# Substitutions in a nanobody designed against a YchJ-like protein

The target was a YchJ-like middle NTF2-like domain-containing protein from Campylobacterota.

Target sequence: MKCYCKSGLDFSECCEPILRVQKPATTALSLMRSRYSAYCLGDVNYLQATTHDHTWSDEELKFIQDWADNSLWQHLEIIESSDDIVEFKAYYIFDHVQHLHHERSTFIKINDMYKYVDGEIYEDKVKFTNNQKCICGSGVKYKRCCLPKLKK

Starting nanobody, numbered sequentially along the chain: QVQLQESGGGLVQPGGSLRLSCAASGRTIVRYDASWFRQAPGKEREFVATASAPFNSKFYADSVQGRFTVSRDNAKNTVYLQMNSLKPEDTAVYYCAIKDFFSRDPDDVYWGQGTQVTVSS

A model of the two together, with the target as the first chain:
């Protein structure tokens, strides 16, 4: 299957070995892609383990789990990446509303392992319509692709 | 109903520092983006900074970048604005605001009462 992170690689050759802790993420970009895949899978333990210098409260864990589990994750677009920075756009649907999460994230490498530190959020002026081509990349309109997959 | 109470405003000389606090009650802020806005006399309210849910994601207006730091303590249900290197143009009433992370409704915002910050020699 193609990787959830939209790299174009097979999951088994991309994020799966990193998520299963069979190999480290060797770049900030590979860590970021693996964290996006973790959101798609609802793997909150991986997200917590790869976040630098923060222990999540029960409320914080519930928020992240709810975000991951109740979102339809449509697409990931990488804007820029470097040794310690990844700027990306993540498109998802929560509560029947399409969202864009645009973040410039900072990562740190500790003992040859990357971790997420924090990020700067941007507000983009993007309009979503049912008749537009679905952002997931299926090649069909949103109303005939991701919209029918939403739970009622 | 959520209630927001700002504190920490006051009079300070140019170059000084202040730390604003915004204590929320009635609802946990974990799921909310927490923002600071300010309004100078005769001017429109302007954005200052946001501490976005879920964690550690922050955004600043260009005019305060590098001088102000927004933070949140979810355990205390409180948002902070550390203001350093204050200038006379930072003089304003500062408002705390929270908005549900998933809301797209621009009017779905809870506002505090405001706290006055005055920077003058």
């Amino acid at each position: 299957m193609k990787c959830y992170c939209k790299s174009g690689l097979d999951f088994s050759e991309c994020c799966e070995p990193i998520l299963r802790v069979q190999k480290p993420a060797t770049t900030a970009l590979s860590l970021m892609r693996s964290r996006y895949s973790a959101y798609c899978l609802g793997d909150v333990n991986y997200l917590q383990a790869t976040t630098h210098d923060h222990t999540w409260s029960d409320e914080e864990l519930k928020f992240i789990q709810d975000w991951a589990d109740n979102s339809l994750w449509q697409h990931l677009e990488i804007i820029e990446s470097s040794d310690d920075i990844v700027e990306f756009k993540a498109y998802y649907i929560f509560d029947h509303v399409q969202h864009l999460h645009h973040e410039r994230s900072t990562f740190i490498k500790i003992n040859d392992m990357y971790k997420y530190v924090d990020g700067e959020i941007y507000e983009d002026k993007v309009k979503f319509t049912n008749n537009q081509k679905c952002i997931c990349g299926s090649g069909v309109k949103y109303k005939r692709c991701c919209l029918p997959k939403l739970k009622k | 109903q959520v209630q927001l109470q700002e504190s920490g405003g006051g009079l300070v000389q140019p170059g000084g520092s202040l730390r604003l606090s915004c204590a929320a009650s009635g609802r946990t802020i974990v799921r909310y983006d927490a923002s600071w806005f300010r309004q100078a006399p005769g001017k429109e309210r302007e954005f200052v900074a946001t501490a976005s849910a879920p964690f550690n994601s922050k955004f600043y207006a260009d005019s305060v970048q590098g001088r102000f730091t927004v933070s949140r303590d979810n355990a205390k249900n409180t948002v902070y604005l550390q203001m350093n290197s204050l200038k006379p143009e930072d003089t304003a009433v500062y408002y705390c605001a929270i908005k549900d992370f998933f809301s797209r409704d621009p009017d779905d915002v809870y506002w505090g009462q405001g706290t006055q910050v005055t920077v003058s020699s």

All structures and binding effects here were computational predictions, with no experimental measurements behind them.

## Trial 1: Thr28→His/Phe102→Val/Arg104→Ala

With Thr28→His/Phe102→Val/Arg104→Ala, the binder was predicted to bind far more weakly than the parent sequence. Thr28, in CDR1, had hydrogen-bonded to target Glu59. In CDR3, Phe102 had nestled among target Phe63, Trp67, Tyr92 and Phe94, while Arg104 reached the backbone of target Gln98. The variant could not be placed reliably. Losing a ring from that aromatic cluster was a plausible cost, though the substitutions were not tested separately.

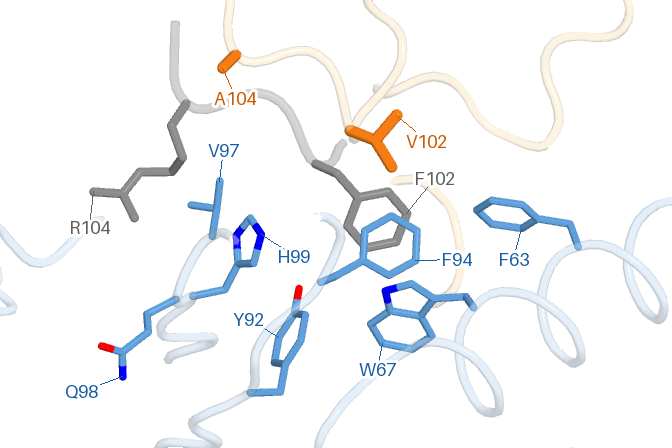
Phe102→Val/Arg104→Ala near target Phe63, Trp67, Phe94 and Gln98, with old side chains gray, new ones orange and target residues blue. Only one of the repeated predictions is pictured each time, with dashes for its possible hydrogen bonds; only those that persist from model to model count as bonds in the text.

## Trial 2: Thr28→Tyr/Pro54→Ser/Arg104→Lys

Thr28→Tyr/Pro54→Ser/Arg104→Lys lowered the predicted affinity. Pro54, in CDR2, had rested against target Phe63, Ile64 and Trp67, a greasy surface that probably offered little to serine. Lysine kept the charge at 104, while tyrosine added bulk at 28. Without a trustworthy pose, the cause stayed open.

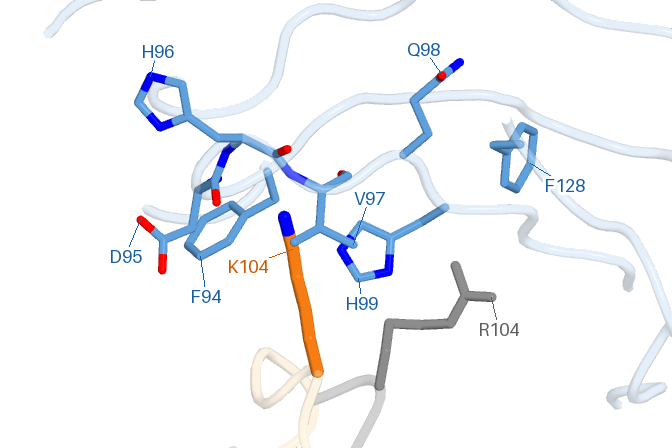
Arg104→Lys laid onto the parent's pose, near target Asp95, Val97, Gln98 and His99.

## Trial 3: Val30→Tyr/Arg31→Ile/Phe101→His

Val30→Tyr/Arg31→Ile/Phe101→His yielded a much looser binder in the prediction. All three original residues had touched target Phe63, with Val30 also meeting target Glu59 and Glu60, and Phe101 meeting target Trp67. The new binding mode was uncertain, but changing size and polarity together may have spoiled the fit against this helix.

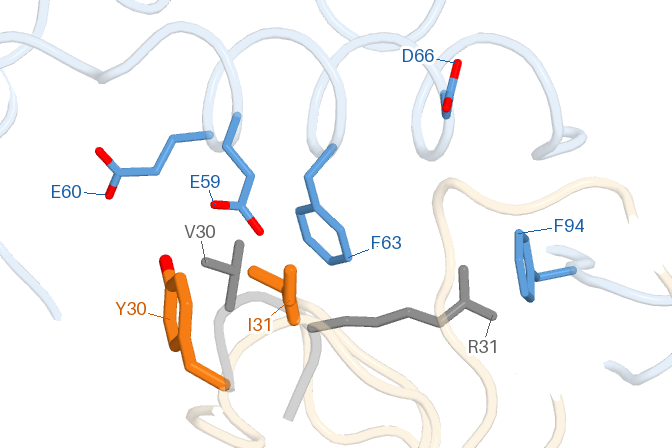
Val30→Tyr/Arg31→Ile beside target Glu59, Glu60 and Phe63.

## Trial 4: Ser57→Asp

The Ser57→Asp binder was predicted to underperform the parent sequence by a wide margin. Ser57, in CDR2, had hydrogen-bonded to target Glu103 and leaned on target Ile121. No dependable pose emerged, but the chemistry suggested a reason: aspartate replaced a hydrogen-bond donor with a negative charge next to an acidic partner.

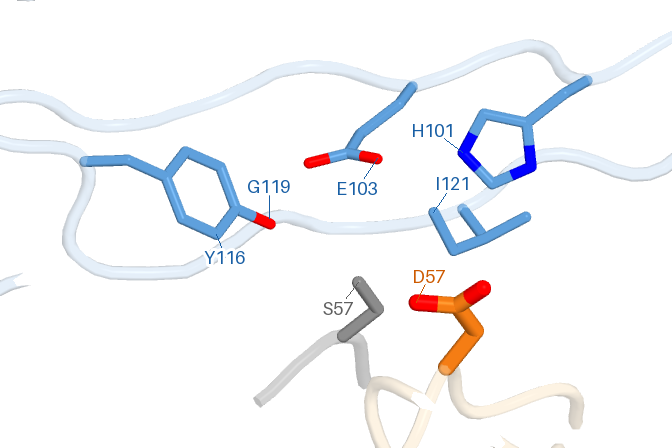
Ser57→Asp near target Glu103 and Ile121.

## Trial 5: Phe55→Tyr/Phe101→Leu/Arg104→His

Predicted binding was impaired in the Phe55→Tyr/Phe101→Leu/Arg104→His variant. Phe55, in CDR2, had lain against target Trp56 and Ile64, nonpolar neighbors that might accommodate a hydroxyl poorly. The Phe101 ring and the long reach of Arg104 disappeared too, and the modelled complex was too uncertain to apportion the loss.

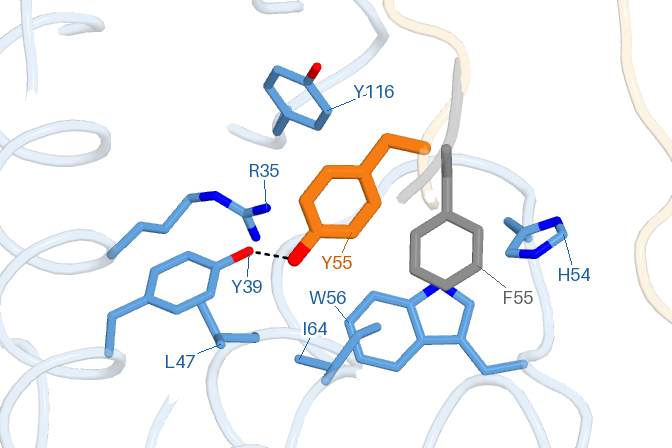
Phe55→Tyr near target Tyr39, Trp56 and Ile64.

## Trial 6: Phe101→Val

Phe101→Val alone was predicted to bind more weakly than the parent sequence. Valine's position could not be established, but in this background it may have been too small to replace the ring against target Phe63 and Trp67. The starting design remained the parent.

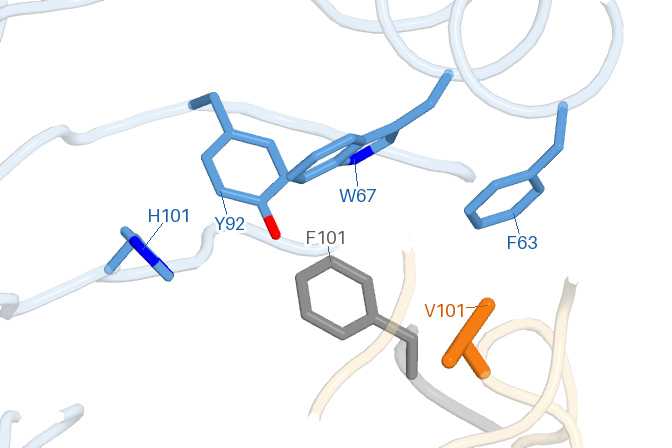
Phe101→Val near target Phe63, Trp67 and Tyr92.

## Trial 7: Thr28→Ser/Pro54→Val/Phe59→Ser

With Thr28→Ser/Pro54→Val/Phe59→Ser, predicted affinity rose sharply. Ser28 kept the hydrogen bond to target Glu59. Val54 stayed against target Phe63 and Trp67 but gave up Ile64. In CDR2, Phe59 had only grazed target Glu120 and Ile121, whereas Ser59 settled against Ile121. Elsewhere, Ser57 lost its contact with target Ile121, and Arg104 its hydrogen bond to target Gln98.

These modest changes did not readily explain so large a gain. Replacing proline may have let CDR2 seat differently while keeping position 54 nonpolar, but no substitution could be credited alone. All three were carried forward in the new parent sequence.

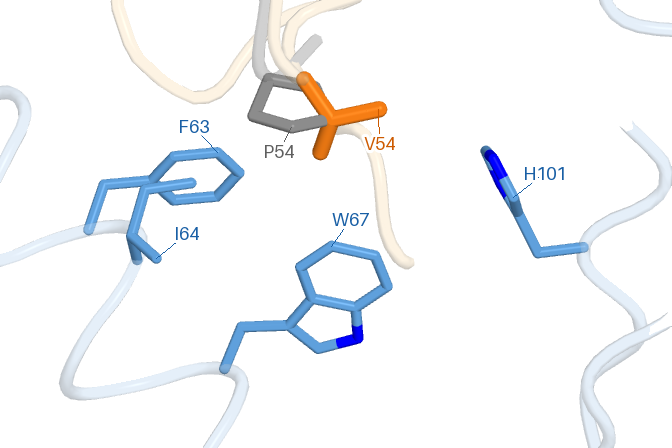
Pro54→Val beside target Phe63, Ile64 and Trp67.

## Trial 8: Asn56→Arg

Asn56→Arg yielded a binder predicted to be about equivalent to the parent sequence. Asn56, in CDR2, had hydrogen-bonded to the backbone of target Val117 and touched target Asp118. Arginine preserved both interactions and reached target His54 and the backbone of His52, while Ser57 regained target Ile121. The cost of ordering a long, flexible side chain may have offset the extra contacts. The parent was kept.

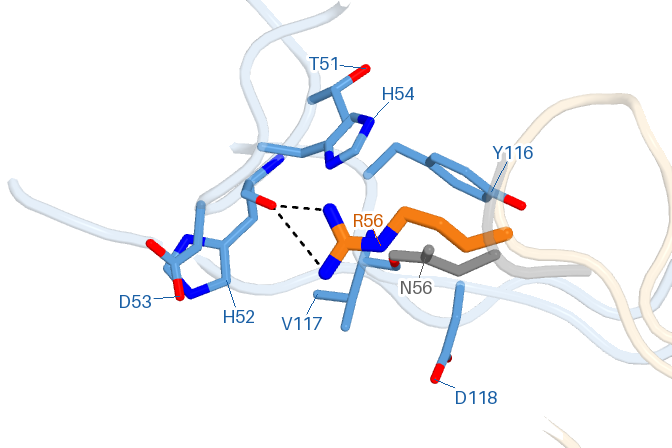
Asn56→Arg among target His52, His54, Val117 and Asp118.

## Trial 9: Phe55→Tyr/Asn56→Val/Ser59→Asn

The Phe55→Tyr/Asn56→Val/Ser59→Asn binder underperformed the parent sequence in the prediction. In this parent, Phe55 sat among target Tyr39, Trp56 and Tyr116, but tyrosine retained only Trp56. Val56 still touched target Asp118 but, with no polar side chain, lost the hydrogen bond to target Val117. Asn59 merely skimmed target Ile121 and its neighbors. Any of these losses could have contributed, and the variant was dropped.

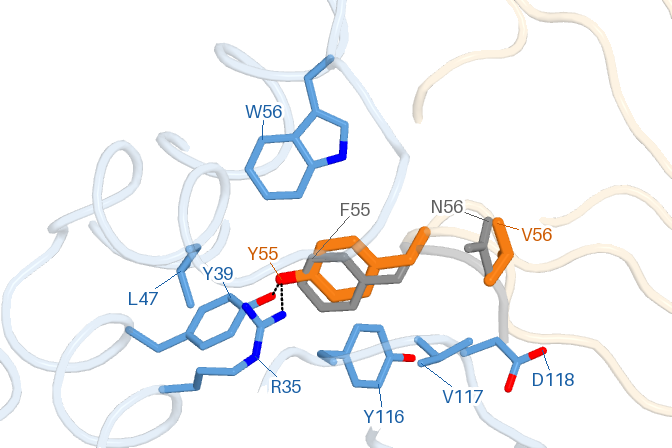
Phe55→Tyr/Asn56→Val near target Tyr39, Trp56, Tyr116, Val117 and Asp118.

## Trial 10: Arg31→Ala/Phe55→Trp/Arg104→Pro

Predicted binding was essentially unchanged by Arg31→Ala/Phe55→Trp/Arg104→Pro. Ala31 still touched target Phe63, suggesting that this contact did not need a long side chain. Trp55 kept target Tyr39 and traded Trp56 and Tyr116 for Phe88 and His101, so it remained in aromatic company. Pro104 gave up most of arginine's contact with target Val97 and His99. Gains and losses may have cancelled, and the parent stayed.

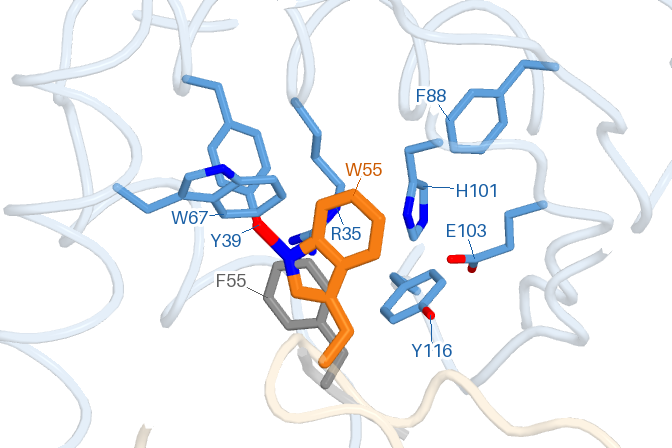
Phe55→Trp among target Tyr39, Phe88, His101 and Tyr116.

## Trial 11: Phe101→Val

Phe101→Val, made in the parent from trial 7, was predicted to bind more strongly than that sequence. Valine kept target Phe63 and exchanged Trp67 for Phe94. CDR2 contacts shifted too: Phe55 gained target Trp73 and lost Tyr116, Ser57 came closer against target Glu103 and Gly119, and Asn56 left target Asp118.

The same substitution had weakened predicted binding in trial 6, so its effect depended on the background. Perhaps a smaller side chain let the loops settle only once positions 28, 54 and 59 had changed. This variant became the parent sequence.

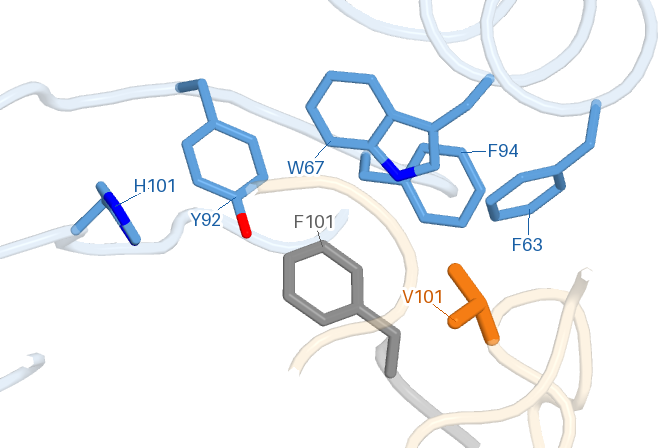
Phe101→Val beside target Phe63, Trp67 and Phe94.

## Trial 12: Asn56→Arg/Lys58→Arg/Ser59→Phe

With Asn56→Arg/Lys58→Arg/Ser59→Phe, predicted affinity held steady. Arg56 stayed against target Tyr116, traded the hydrogen bond there for one to the Val117 backbone, and reached Thr51. Arg58, in CDR2, kept lysine's backbone pairing with target Gly119 and Ile121 and added a salt bridge to Asp118. Phe59 touched target Glu123 as well as Ile121. The added contacts brought no clear benefit, and none of the substitutions was kept.

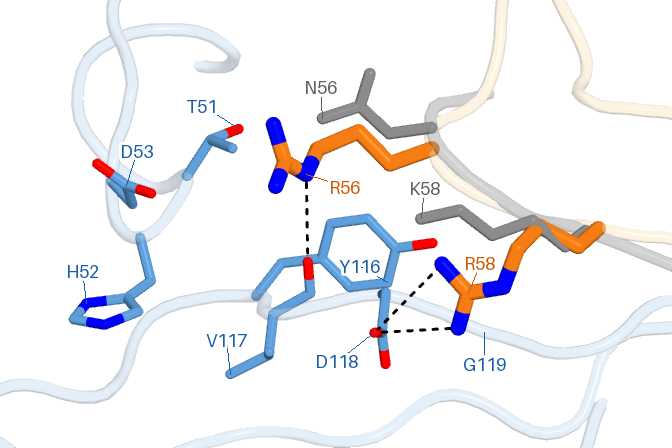
Asn56→Arg/Lys58→Arg near target Thr51, Tyr116, Val117 and Asp118.

## Trial 13: Lys58→Arg

Lys58→Arg on its own yielded a binder with about the parent's predicted affinity. The salt bridge to target Asp118 formed again, and the backbone hydrogen bonds to target Gly119 and Ile121 persisted. Position 58 probably contributed mainly through its backbone, since a surface salt bridge often barely repays the cost of displacing water. Lysine stayed.

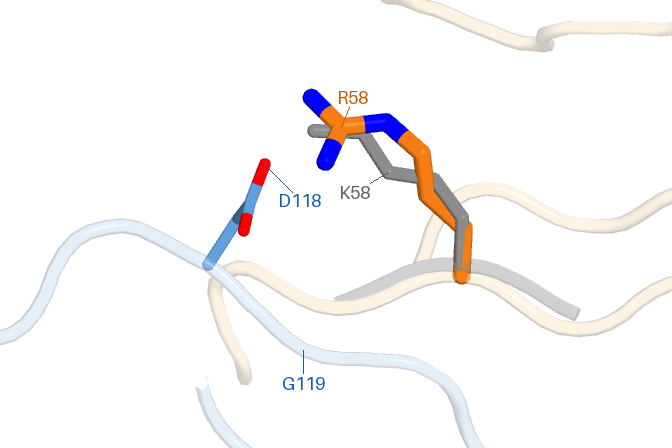
Lys58→Arg beside target Asp118 and Gly119.

## Trial 14: Asn56→Arg/Ser59→Phe/Arg104→Ser

The Asn56→Arg/Ser59→Phe/Arg104→Ser binder was predicted to perform like the parent sequence. This time Arg56 left target Tyr116 for a salt bridge with target Asp53, and Phe59 again spanned target Ile121 and Glu123. Arg104 had formed a salt bridge with target Asp95, which serine only brushed. Either the exchanged bridges balanced or neither mattered much, and the parent was retained.

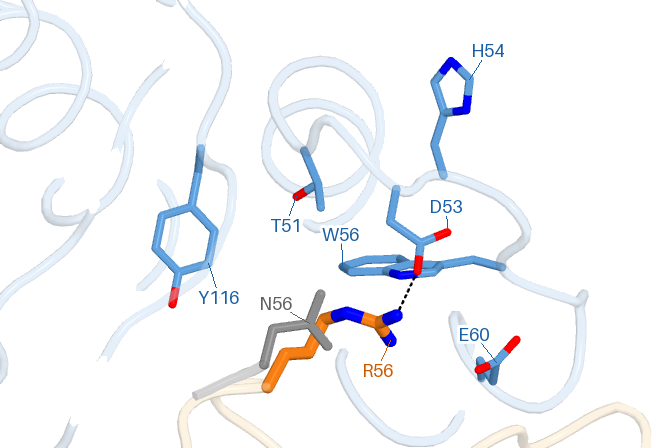
Asn56→Arg near target Asp53 and Tyr116.

## Trial 15: Lys58→Arg/Ser59→Phe/Arg104→Ser

Predicted binding was about unchanged in the Lys58→Arg/Ser59→Phe/Arg104→Ser variant. Arg58 bridged to target Asp118 with its backbone pairing intact, Phe59 lay against target Ile121 and Glu123, and Ser104 gave up the bridge to target Asp95. Rearranging these charge pairs again appeared to matter little, and the parent stayed.

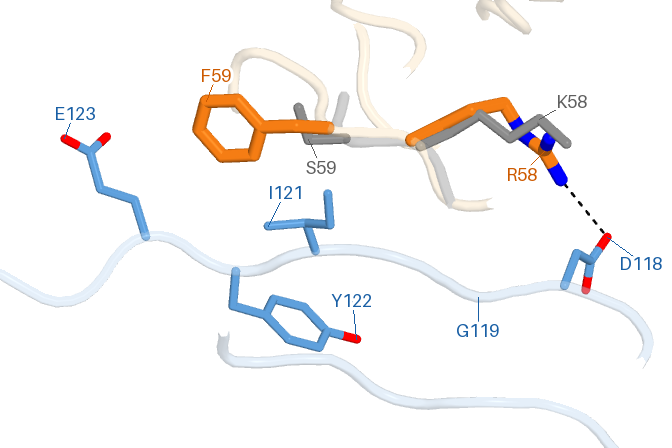
Lys58→Arg/Ser59→Phe along target Asp118, Gly119, Ile121 and Glu123.

## The final design

The best design came from trial 11 and carried Thr28→Ser/Pro54→Val/Phe59→Ser/Phe101→Val. It was predicted to bind far better than the starting nanobody, with a confidently modelled interface.

Final sequence: QVQLQESGGGLVQPGGSLRLSCAASGRSIVRYDASWFRQAPGKEREFVATASAVFNSKSYADSVQGRFTVSRDNAKNTVYLQMNSLKPEDTAVYYCAIKDVFSRDPDDVYWGQGTQVTVSS

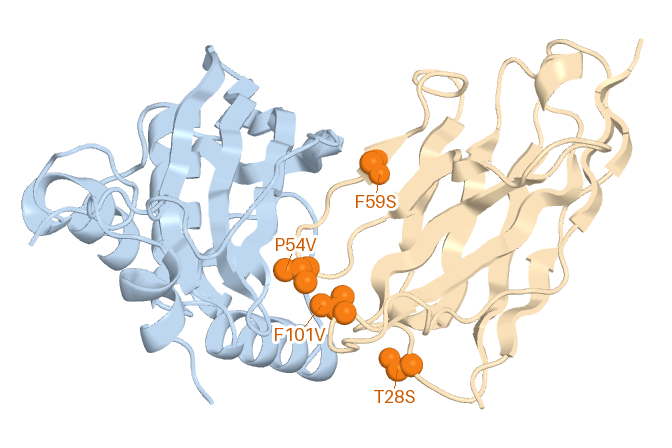
The whole final complex, with the target pale blue, the binder pale orange and side chains that differ from the start as orange spheres.

## What this target wants from a binder

The predictions favored nonpolar cover for the aromatic patch around target Phe63, Trp67 and Phe94. Binder Val30, Ala53, Val54, Val101 and Phe102 supplied it, with the smaller residue at 101 favored only after the trial 7 substitutions. Position 55 suited a large aromatic side chain near target Tyr39, with phenylalanine retained and tryptophan tolerated in combination.

Small polar residues fitted the acidic sites: binder Ser28 met target Glu59, Ser57 met target Glu103, and framework Asn74 and Gln65 met target Glu60 and Glu120. Binder position 58 paired through its backbone with target Gly119 and Ile121. Position 56 accepted asparagine or arginine, and the side chains at 31, 59 and 104 looked fairly permissive. Added salt bridges brought no clear predicted gain.

The clearest thing to avoid was aspartate at binder position 57. Tyrosine at 55, bulky rings at 28 or 30, serine at 54 and valine at 102 also appeared only in variants predicted to bind more weakly, though always alongside other substitutions.